Side-chain changes in a nanobody directed at a DNA repair protein

The target is a DNA repair protein from Pseudomonadota, or possibly one domain of it: MNTMTVDDFHATIEFDPELDMFRGEILGLNGGADFYGKNPKELRTELKRSLQTFLDVCKEKGIEPRRHIA

The starting nanobody, numbered sequentially rather than by an antibody scheme: QVQLVESGGGLVQPGGSLRLSCAASGFKMRPYQFNWYRQVPGQGLEWVTSISRRRVKNYADSVKGRFTVSRDNPKSTVSLQMNSLKPEDTGVYYCMALSIVQPPYTHWGQGTQVTVSS

The predicted pose of the binder on its target:
């Protein structure tokens, strides 16, 4: 299983043959925050952008960002 | 211009079913992930479900086994089948699209009212 972590958020990484890129899915969110990149550096950059976009929405809309936070 | 329009809401008795639809226009659906959120009076938005561009589906625990999300990219629609409805499912349901490529990264519909009451 290929995974990546930023700021204690974990993502799974898989190849997307339709786009010829890698797709990341950030786990455990009350929402979705997919991201795409061609290599590990782009994936980390896009993970941070996607996560920040998701967290900003949560703040604006009053959404709890994590599904399994105790 | 990007638009999301929800429909299919209404009044239904407990145990009933509704099918919500989210019609997307002004963009290709393929690169977008879609979410359904609901707003219960007096509370913030609650996430209900998501469906990725590859149709990976996730559900809030409160709706698992009762709700099913789907997408039809050629018809530019996302659907939410809601079964075994409960009074706590009452709220305004919003469709939201997340862009994976460029801003604006989020697009919201105007919402459709679902009321589950005797």
């Amino acid at each position: 299983m290929n995974t990546m972590t930023v700021d204690d958020f974990h993502a799974t990484i898989e190849f997307d043959p339709e786009l010829d890129m890698f797709r990341g899915e950030i786990l455990g969110l009350n929402g979705g925050a997919d991201f795409y990149g061609k290599n590990p550096k782009e994936l980390r950059t896009e993970l941070k952008r996607s996560l920040q976009t998701f967290l900003d929405v949560c703040k604006e809309k009053g959404i709890e960002p994590r599904r399994h936070i105790a | 211009q990007v638009q999301l329009v929800e429909s299919g809401g209404g009044l239904v008795q407990p145990g009933g079913s509704l099918r919500l639809s989210c019609a997307a226009s002004g963009f290709k659906m393929r690169p977008y992930q879609f979410n359904w959120y609901r707003q219960v009076p007096g509370q913030g938005l609650e996430w209900v479900t998501s469906i990725s561009r590859r149709r990976v589906k996730n559900y809030a625990d409160s709706v698992k086994g009762r709700f099913t999300v789907s997408r039809d990219n050629p018809k530019s629609t996302v659907s939410l089948q809601m079964n075994s409805l409960k009074p706590e499912d009452t709220g305004v349901y919003y469709c939201m699209a997340l862009s994976i490529v460029q801003p604006p990264y989020t697009h919201w519909g105007q919402g459709t009212q679902v009321t589950v009451s005797s």

All structures and outcomes described here are a model's predictions, and none comes from experiment.

Design 1. Given L98M, the model would expect improved binding. The binder's Leu98, in CDR3, only grazes target Gly32, whereas Met98 also brushes Ala33 and Phe54. The longer, unbranched side chain probably reaches further toward this nonpolar patch. Binder Arg53 also gains a hydrogen bond to target Tyr36. This design becomes the parent sequence, on which further changes are made.

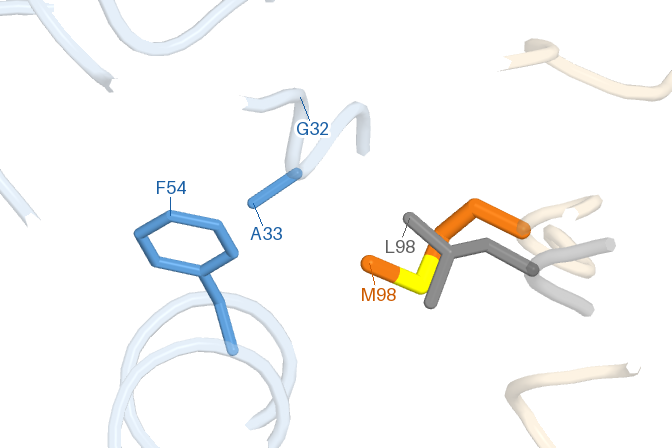
L98M beside target Gly32, Ala33 and Phe54, with the old side chain gray, the new one orange and target residues blue. These views use one predicted model apiece and draw its polar contacts as dashes; the text counts only contacts that most of the models share.

Design 2. The Q33R variant is predicted to gain affinity for the target. In CDR1, Gln33 lies against target Gly32 and Asp34 and hydrogen-bonds to the backbone of Ala33. Arg33 keeps the Gly32 contact and forms salt bridges with target Glu25 and Asp34. This charge pairing seems to outweigh the loss of backbone hydrogen bonds from binder Gln33 and Asn35. The change is carried forward.

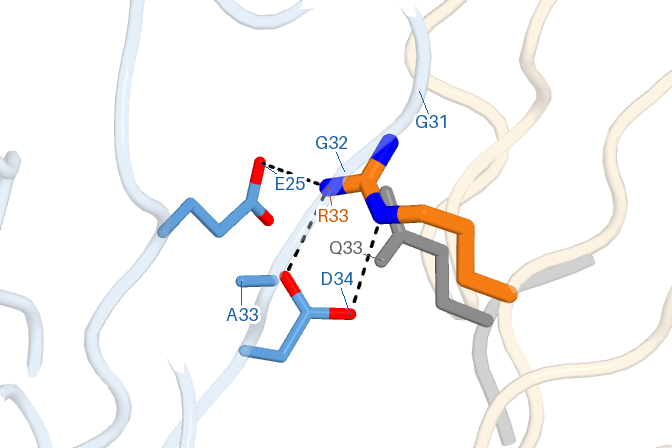
Q33R with target Glu25, Gly32, Ala33 and Asp34.

Design 3. The R53M variant's modelled grip is about as tight as that of the parent sequence. Arg53, in CDR2, forms salt bridges with target Asp16 and Glu18; methionine gives these up and rests against target Arg23. Either the bridges are worth little or the new packing compensates. Arg53 stays.

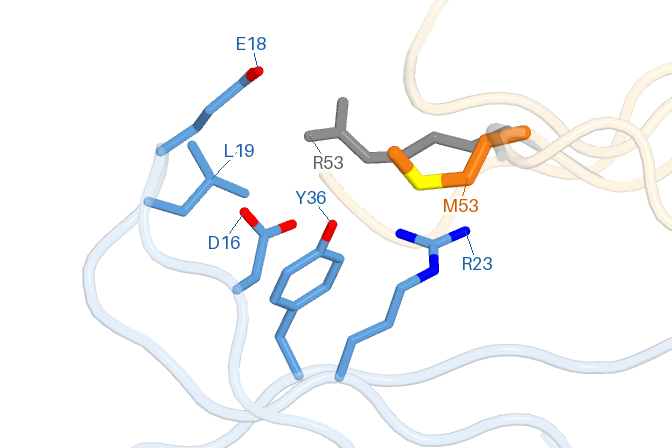
R53M with target Asp16, Glu18 and Arg23.

Design 4. Swapping in I100T is expected to leave an equally good binder. Threonine preserves this CDR3 residue's packing against target Asp34 and Tyr36, although the hydrogen bond from its backbone to target Arg49 is lost. Both side chains are beta-branched, which may explain why one can stand in for the other. Ile100 is retained.

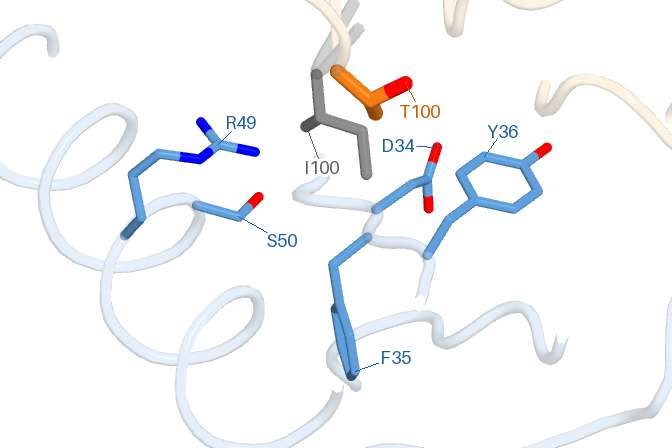
I100T with target Asp34, Tyr36 and Arg49.

Design 5. The model says R30L leaves the interface about as strong as before. Arg30 of CDR1 pairs with target Glu18, while leucine finds no lasting partner. Binder Arg53 also pairs with Glu18, which may make the bridge from Arg30 dispensable. The parent sequence stands.

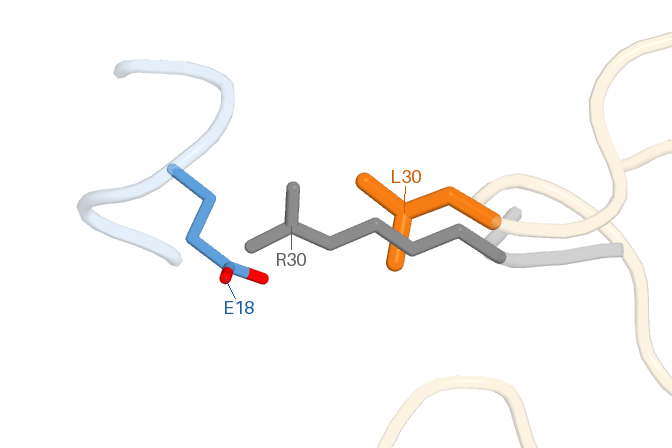
R30L with target Glu18.

Design 6. Given R33G, the model would expect diminished binding. Removing this CDR1 side chain removes the salt bridges to target Glu25 and Asp34 and the contact with Gly32. Binder Asn35 recovers its hydrogen bond to the Gly32 backbone, but that apparently cannot replace the charge pairing. Arg33 is kept.

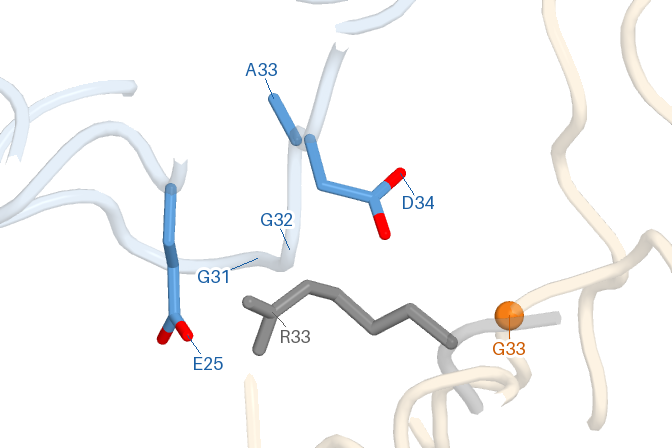
R33G with target Glu25, Gly32 and Asp34.

Design 7. The Y59F variant is predicted to keep roughly the affinity of the parent sequence. Neither ring at this CDR2 position makes a persistent contact with the target, so the hydroxyl presumably has no part in recognition. The change is not adopted.

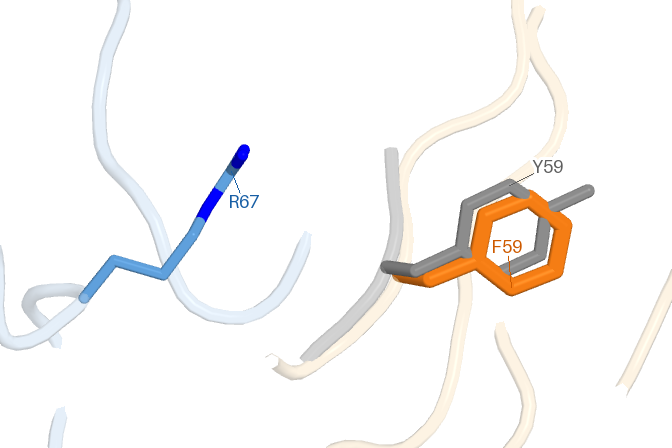
Y59F with target Arg67.

Design 8. The Y105V variant's computed grip is neither appreciably tighter nor looser. Tyr105, in CDR3, lies against target Arg49 and Thr53, and the smaller valine loses both contacts. Meanwhile binder Gln102 gains packing and a hydrogen bond with target Glu46, which may offset the loss. Tyr105 remains.

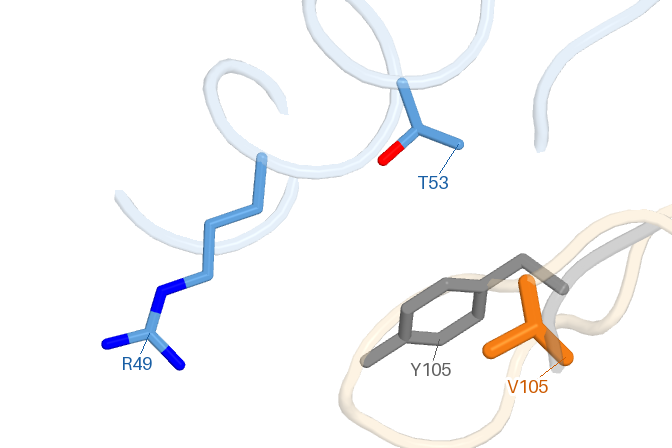
Y105V with target Arg49 and Thr53.

Design 9. Swapping in M98Y is predicted to make a far stronger binder. Met98 of CDR3 rests only on target Phe54 in the parent sequence. Tyr98 packs against Ala33, Thr53 and Phe54, and hydrogen-bonds to both the backbone and the side chain of target Ser50. The ring appears to fill a site that leucine and methionine leave partly empty, while bringing a hydroxyl to polar partners. Binder Ile100 also trades its packing against target Asp34 for Arg49 and Ser50. Tyr98 enters the parent sequence.

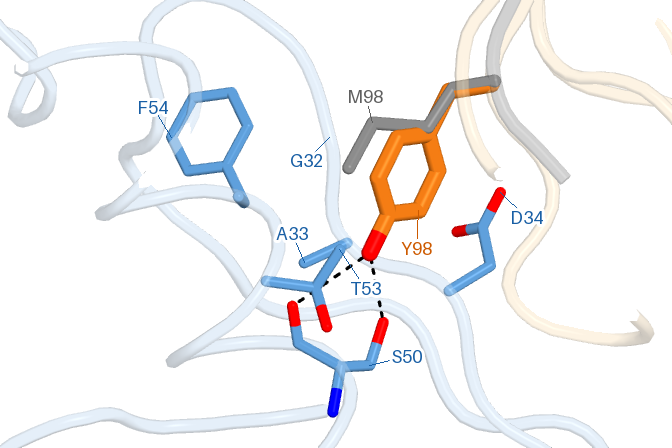
M98Y with target Ala33, Ser50, Thr53 and Phe54.

Design 10. The model says R54Y/N58D/Y98M weakens the interface. In CDR2, Tyr54 exchanges a salt bridge with target Glu14 for a hydrogen bond to Asp16 and packing against Arg23, and Asp58 turns a contact with target Arg67 into a salt bridge. Binder Met98, however, retains only target Phe54. Losing the tyrosine is the likeliest cause, given design 9, though the CDR2 changes cannot be judged separately. None is kept.

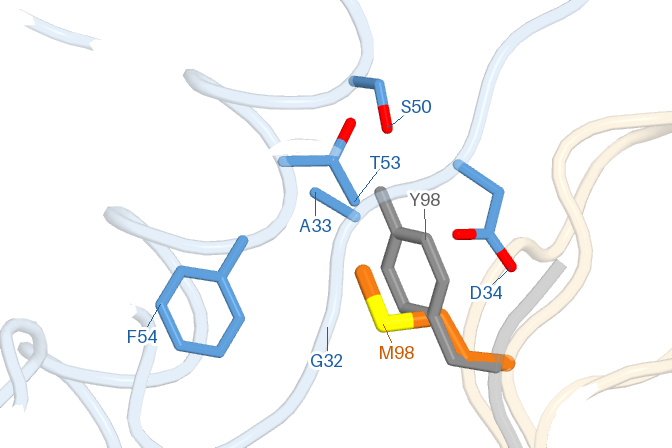
Y98M with target Ala33, Ser50, Thr53 and Phe54.

Design 11. Given T106V, the model would expect essentially unaltered binding. Thr106 of CDR3 just reaches target Val57; valine, with a methyl in place of the hydroxyl, settles against it, as does binder Trp108. The nonpolar match looks suitable but brings no evident benefit, and the parent sequence keeps Thr106.

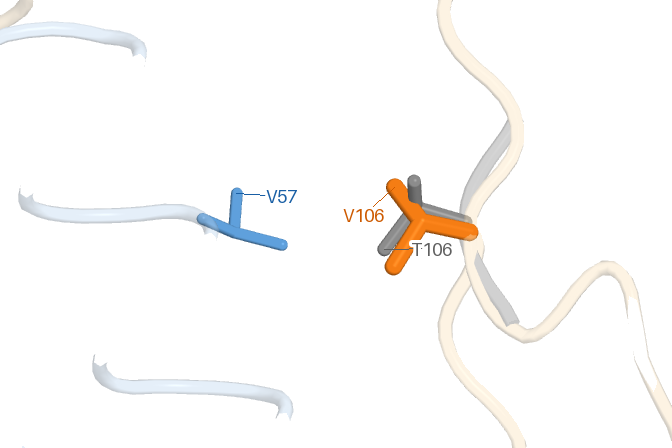
T106V with target Val57.

Design 12. The R53M variant, now made alongside Tyr98, is predicted to hold about the same affinity as the parent sequence. This CDR2 residue loses its salt bridges to target Asp16 and Glu18, but also stops holding a positive charge near target Arg23. Met53 packs against Arg23 and Asp34, and binder Arg30 picks up a bridge to Asp16. These effects plausibly cancel, and Arg53 stays.

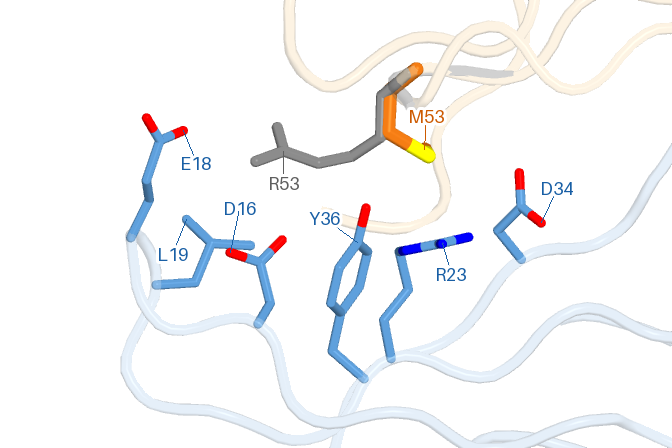
R53M with target Asp16, Glu18, Arg23 and Asp34.

Design 13. The R33Q/S50G/I100P variant's modelled grip is far looser than before. Binder Gln33 keeps target Gly32 but loses the bridges to Glu25 and Asp34. In CDR2, Gly50 drops a faint contact with target Gly31. In CDR3, Pro100 retains target Tyr36 but packs against Asp34 instead of Arg49, Ser50 and Thr53, and binder Tyr98 slips off target Phe54. Losing Arg33 probably contributes, and proline may distort the loop, but their shares cannot be separated. The design is set aside.

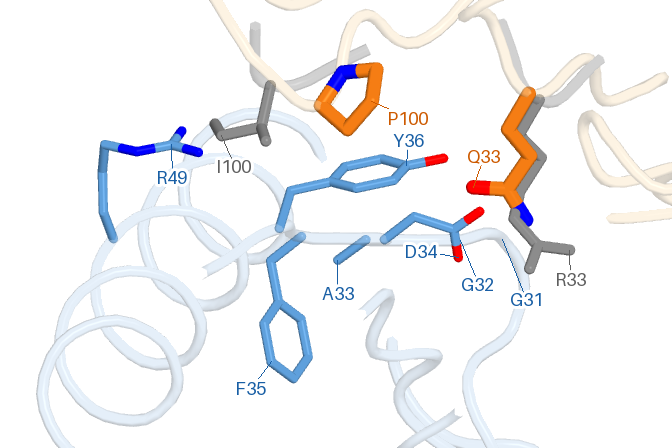
I100P and R33Q with target Gly32, Asp34, Tyr36 and Arg49.

Design 14. Swapping in R54Y/Y98M/I100S is expected to leave a much weaker binder. Binder Tyr54 again trades target Glu14 for Asp16 and Arg23. Met98 merely skims target Gly32 and Phe54, without tyrosine's hydrogen bonds, and the small Ser100 gives up packing against target Arg49, Ser50 and Thr53. Reducing both CDR3 side chains probably leaves this face of the target helix poorly covered. The parent sequence is unchanged.

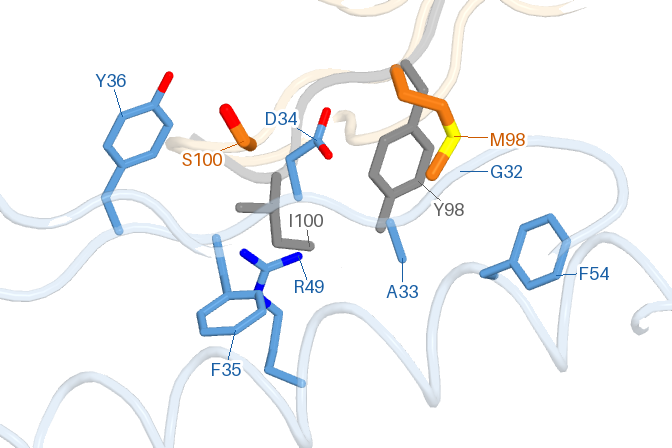
I100S and Y98M with target Gly32, Tyr36, Arg49 and Phe54.

Design 15. The model says R30L/Y98P/Y105F greatly weakens the interface. Binder Leu30 loses the bridge to target Glu18, and Phe105 lacks the hydroxyl that presumably bonded to target Arg49. Pro98 replaces all of tyrosine's contacts with a glancing touch on target Gly32, while binder Ile100 loses its hold on target Arg49 and Ser50. Since positions 30 and 105 each tolerated an earlier change, proline is the main suspect, although it is not tested alone. Nothing is carried forward.

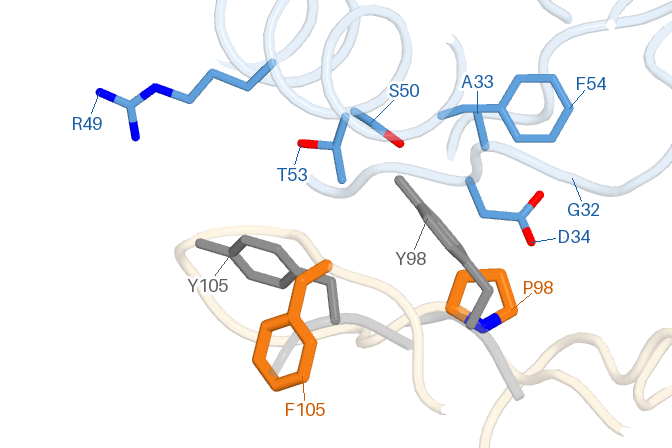
Y98P and Y105F with target Gly32, Arg49, Ser50, Thr53 and Phe54.

Design 16. Given R33P/N35S/R54F, the model would expect poorer binding. In CDR1, Pro33 touches target Gly32 and Asp34 but cannot form salt bridges, while Ser35 gains a hydrogen bond to the Gly32 backbone. In CDR2, Phe54 lies against target Glu14 and Arg23 in place of the Glu14 bridge. As in design 6, new backbone hydrogen bonding seems unable to make up for Arg33, though the other changes may contribute. The parent sequence stands.

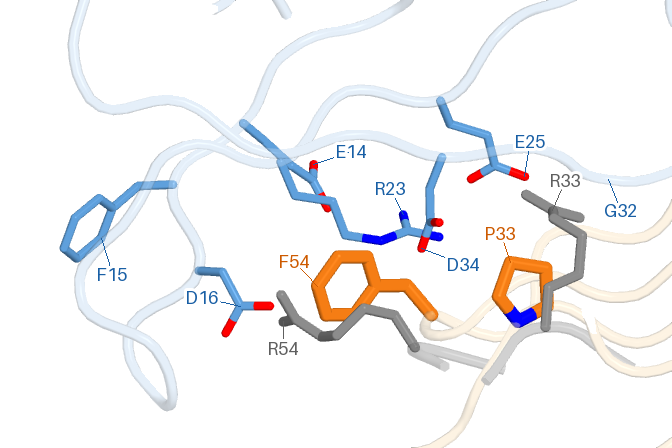
R33P and R54F with target Glu14, Arg23, Glu25 and Asp34.

Design 17. The S52E/R53M/V101Y variant is predicted to lose a great deal of affinity. In CDR2, Glu52 forms a salt bridge with target Arg23, which serine scarcely reached, and Met53 leaves target Asp16 and Glu18 for Tyr36. In CDR3, Tyr101 keeps valine's contact with target Tyr36, adds Phe35, and hydrogen-bonds to Glu46 and the Tyr36 backbone. The contacts do not explain so large a loss, especially as R53M alone is neutral. The changes are dropped.

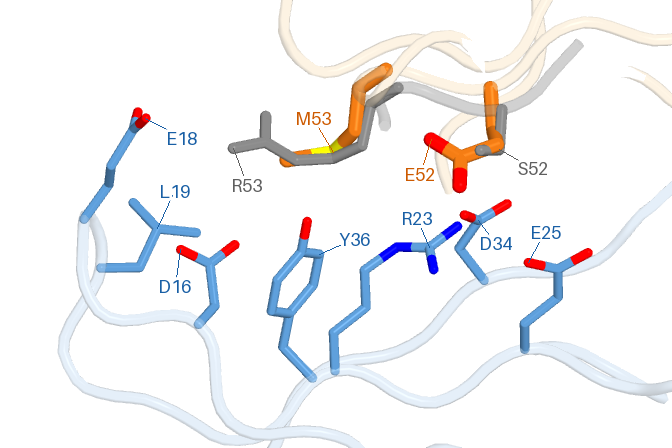
R53M and S52E with target Asp16, Glu18, Arg23 and Tyr36.

Design 18. The R54K/V101L/T106V variant's predicted grip is tighter than before. Lys54 of CDR2 gives up the bridge to target Glu14 and lies against Arg23. In CDR3, Leu101 keeps the contact with target Tyr36 using a larger side chain, and Val106 closes on target Val57, joined by binder Trp108. Better nonpolar packing may be responsible. T106V alone is neutral, so the gain presumably involves the other changes or their combination. All three are kept.

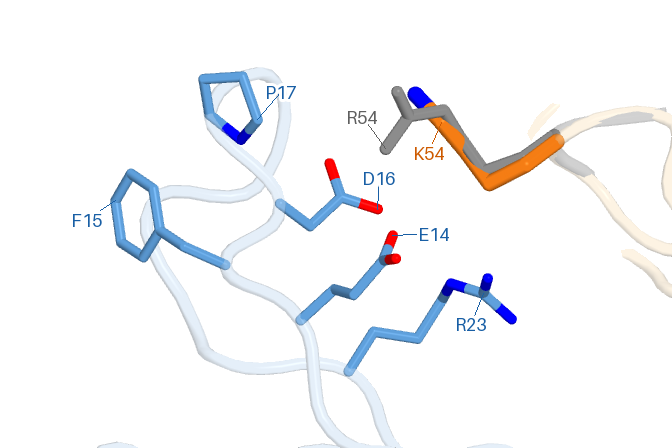
R54K with target Glu14, Asp16 and Arg23.

Design 18 is the best overall. It differs from the starting nanobody by Q33R/R54K/L98Y/V101L/T106V and is predicted to bind far better, with a confidently modelled interface.

Its sequence is: QVQLVESGGGLVQPGGSLRLSCAASGFKMRPYRFNWYRQVPGQGLEWVTSISRKRVKNYADSVKGRFTVSRDNPKSTVSLQMNSLKPEDTGVYYCMAYSILQPPYVHWGQGTQVTVSS

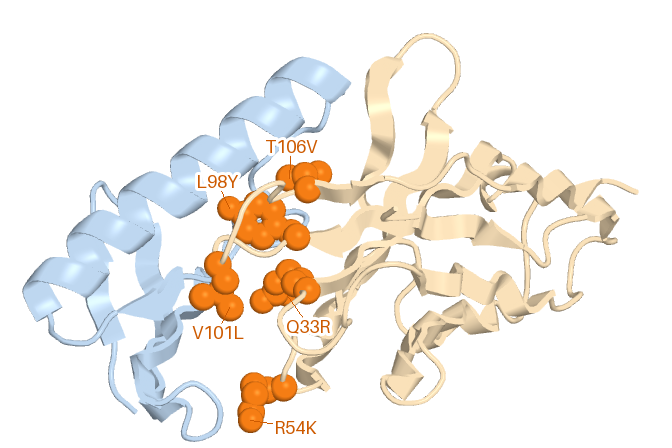
The whole final complex, with the target pale blue, the binder pale orange and the side chains that differ from the start as orange spheres.

Against this target, the predictions chiefly favor two binder residues. One is tyrosine at 98, combining aromatic packing against target Ala33, Thr53 and Phe54 with hydrogen bonds to target Ser50. The other is arginine at 33, pairing with the target's acidic Glu25 and Asp34. Lys54, Leu101 and Val106 are favored as a group. The binder's framework residues Tyr37, Leu45, Trp47 and Trp108 also line the interface, but are never varied.

The model is less particular about binder positions 30, 53, 59, 100 and 105, each of which tolerates the single change tried there, even when that breaks a salt bridge. It disfavors every design that gives up Arg33 or Tyr98, including all those that introduce proline at 33, 98 or 100, and it also disfavors the combination S52E/R53M/V101Y despite its added contacts.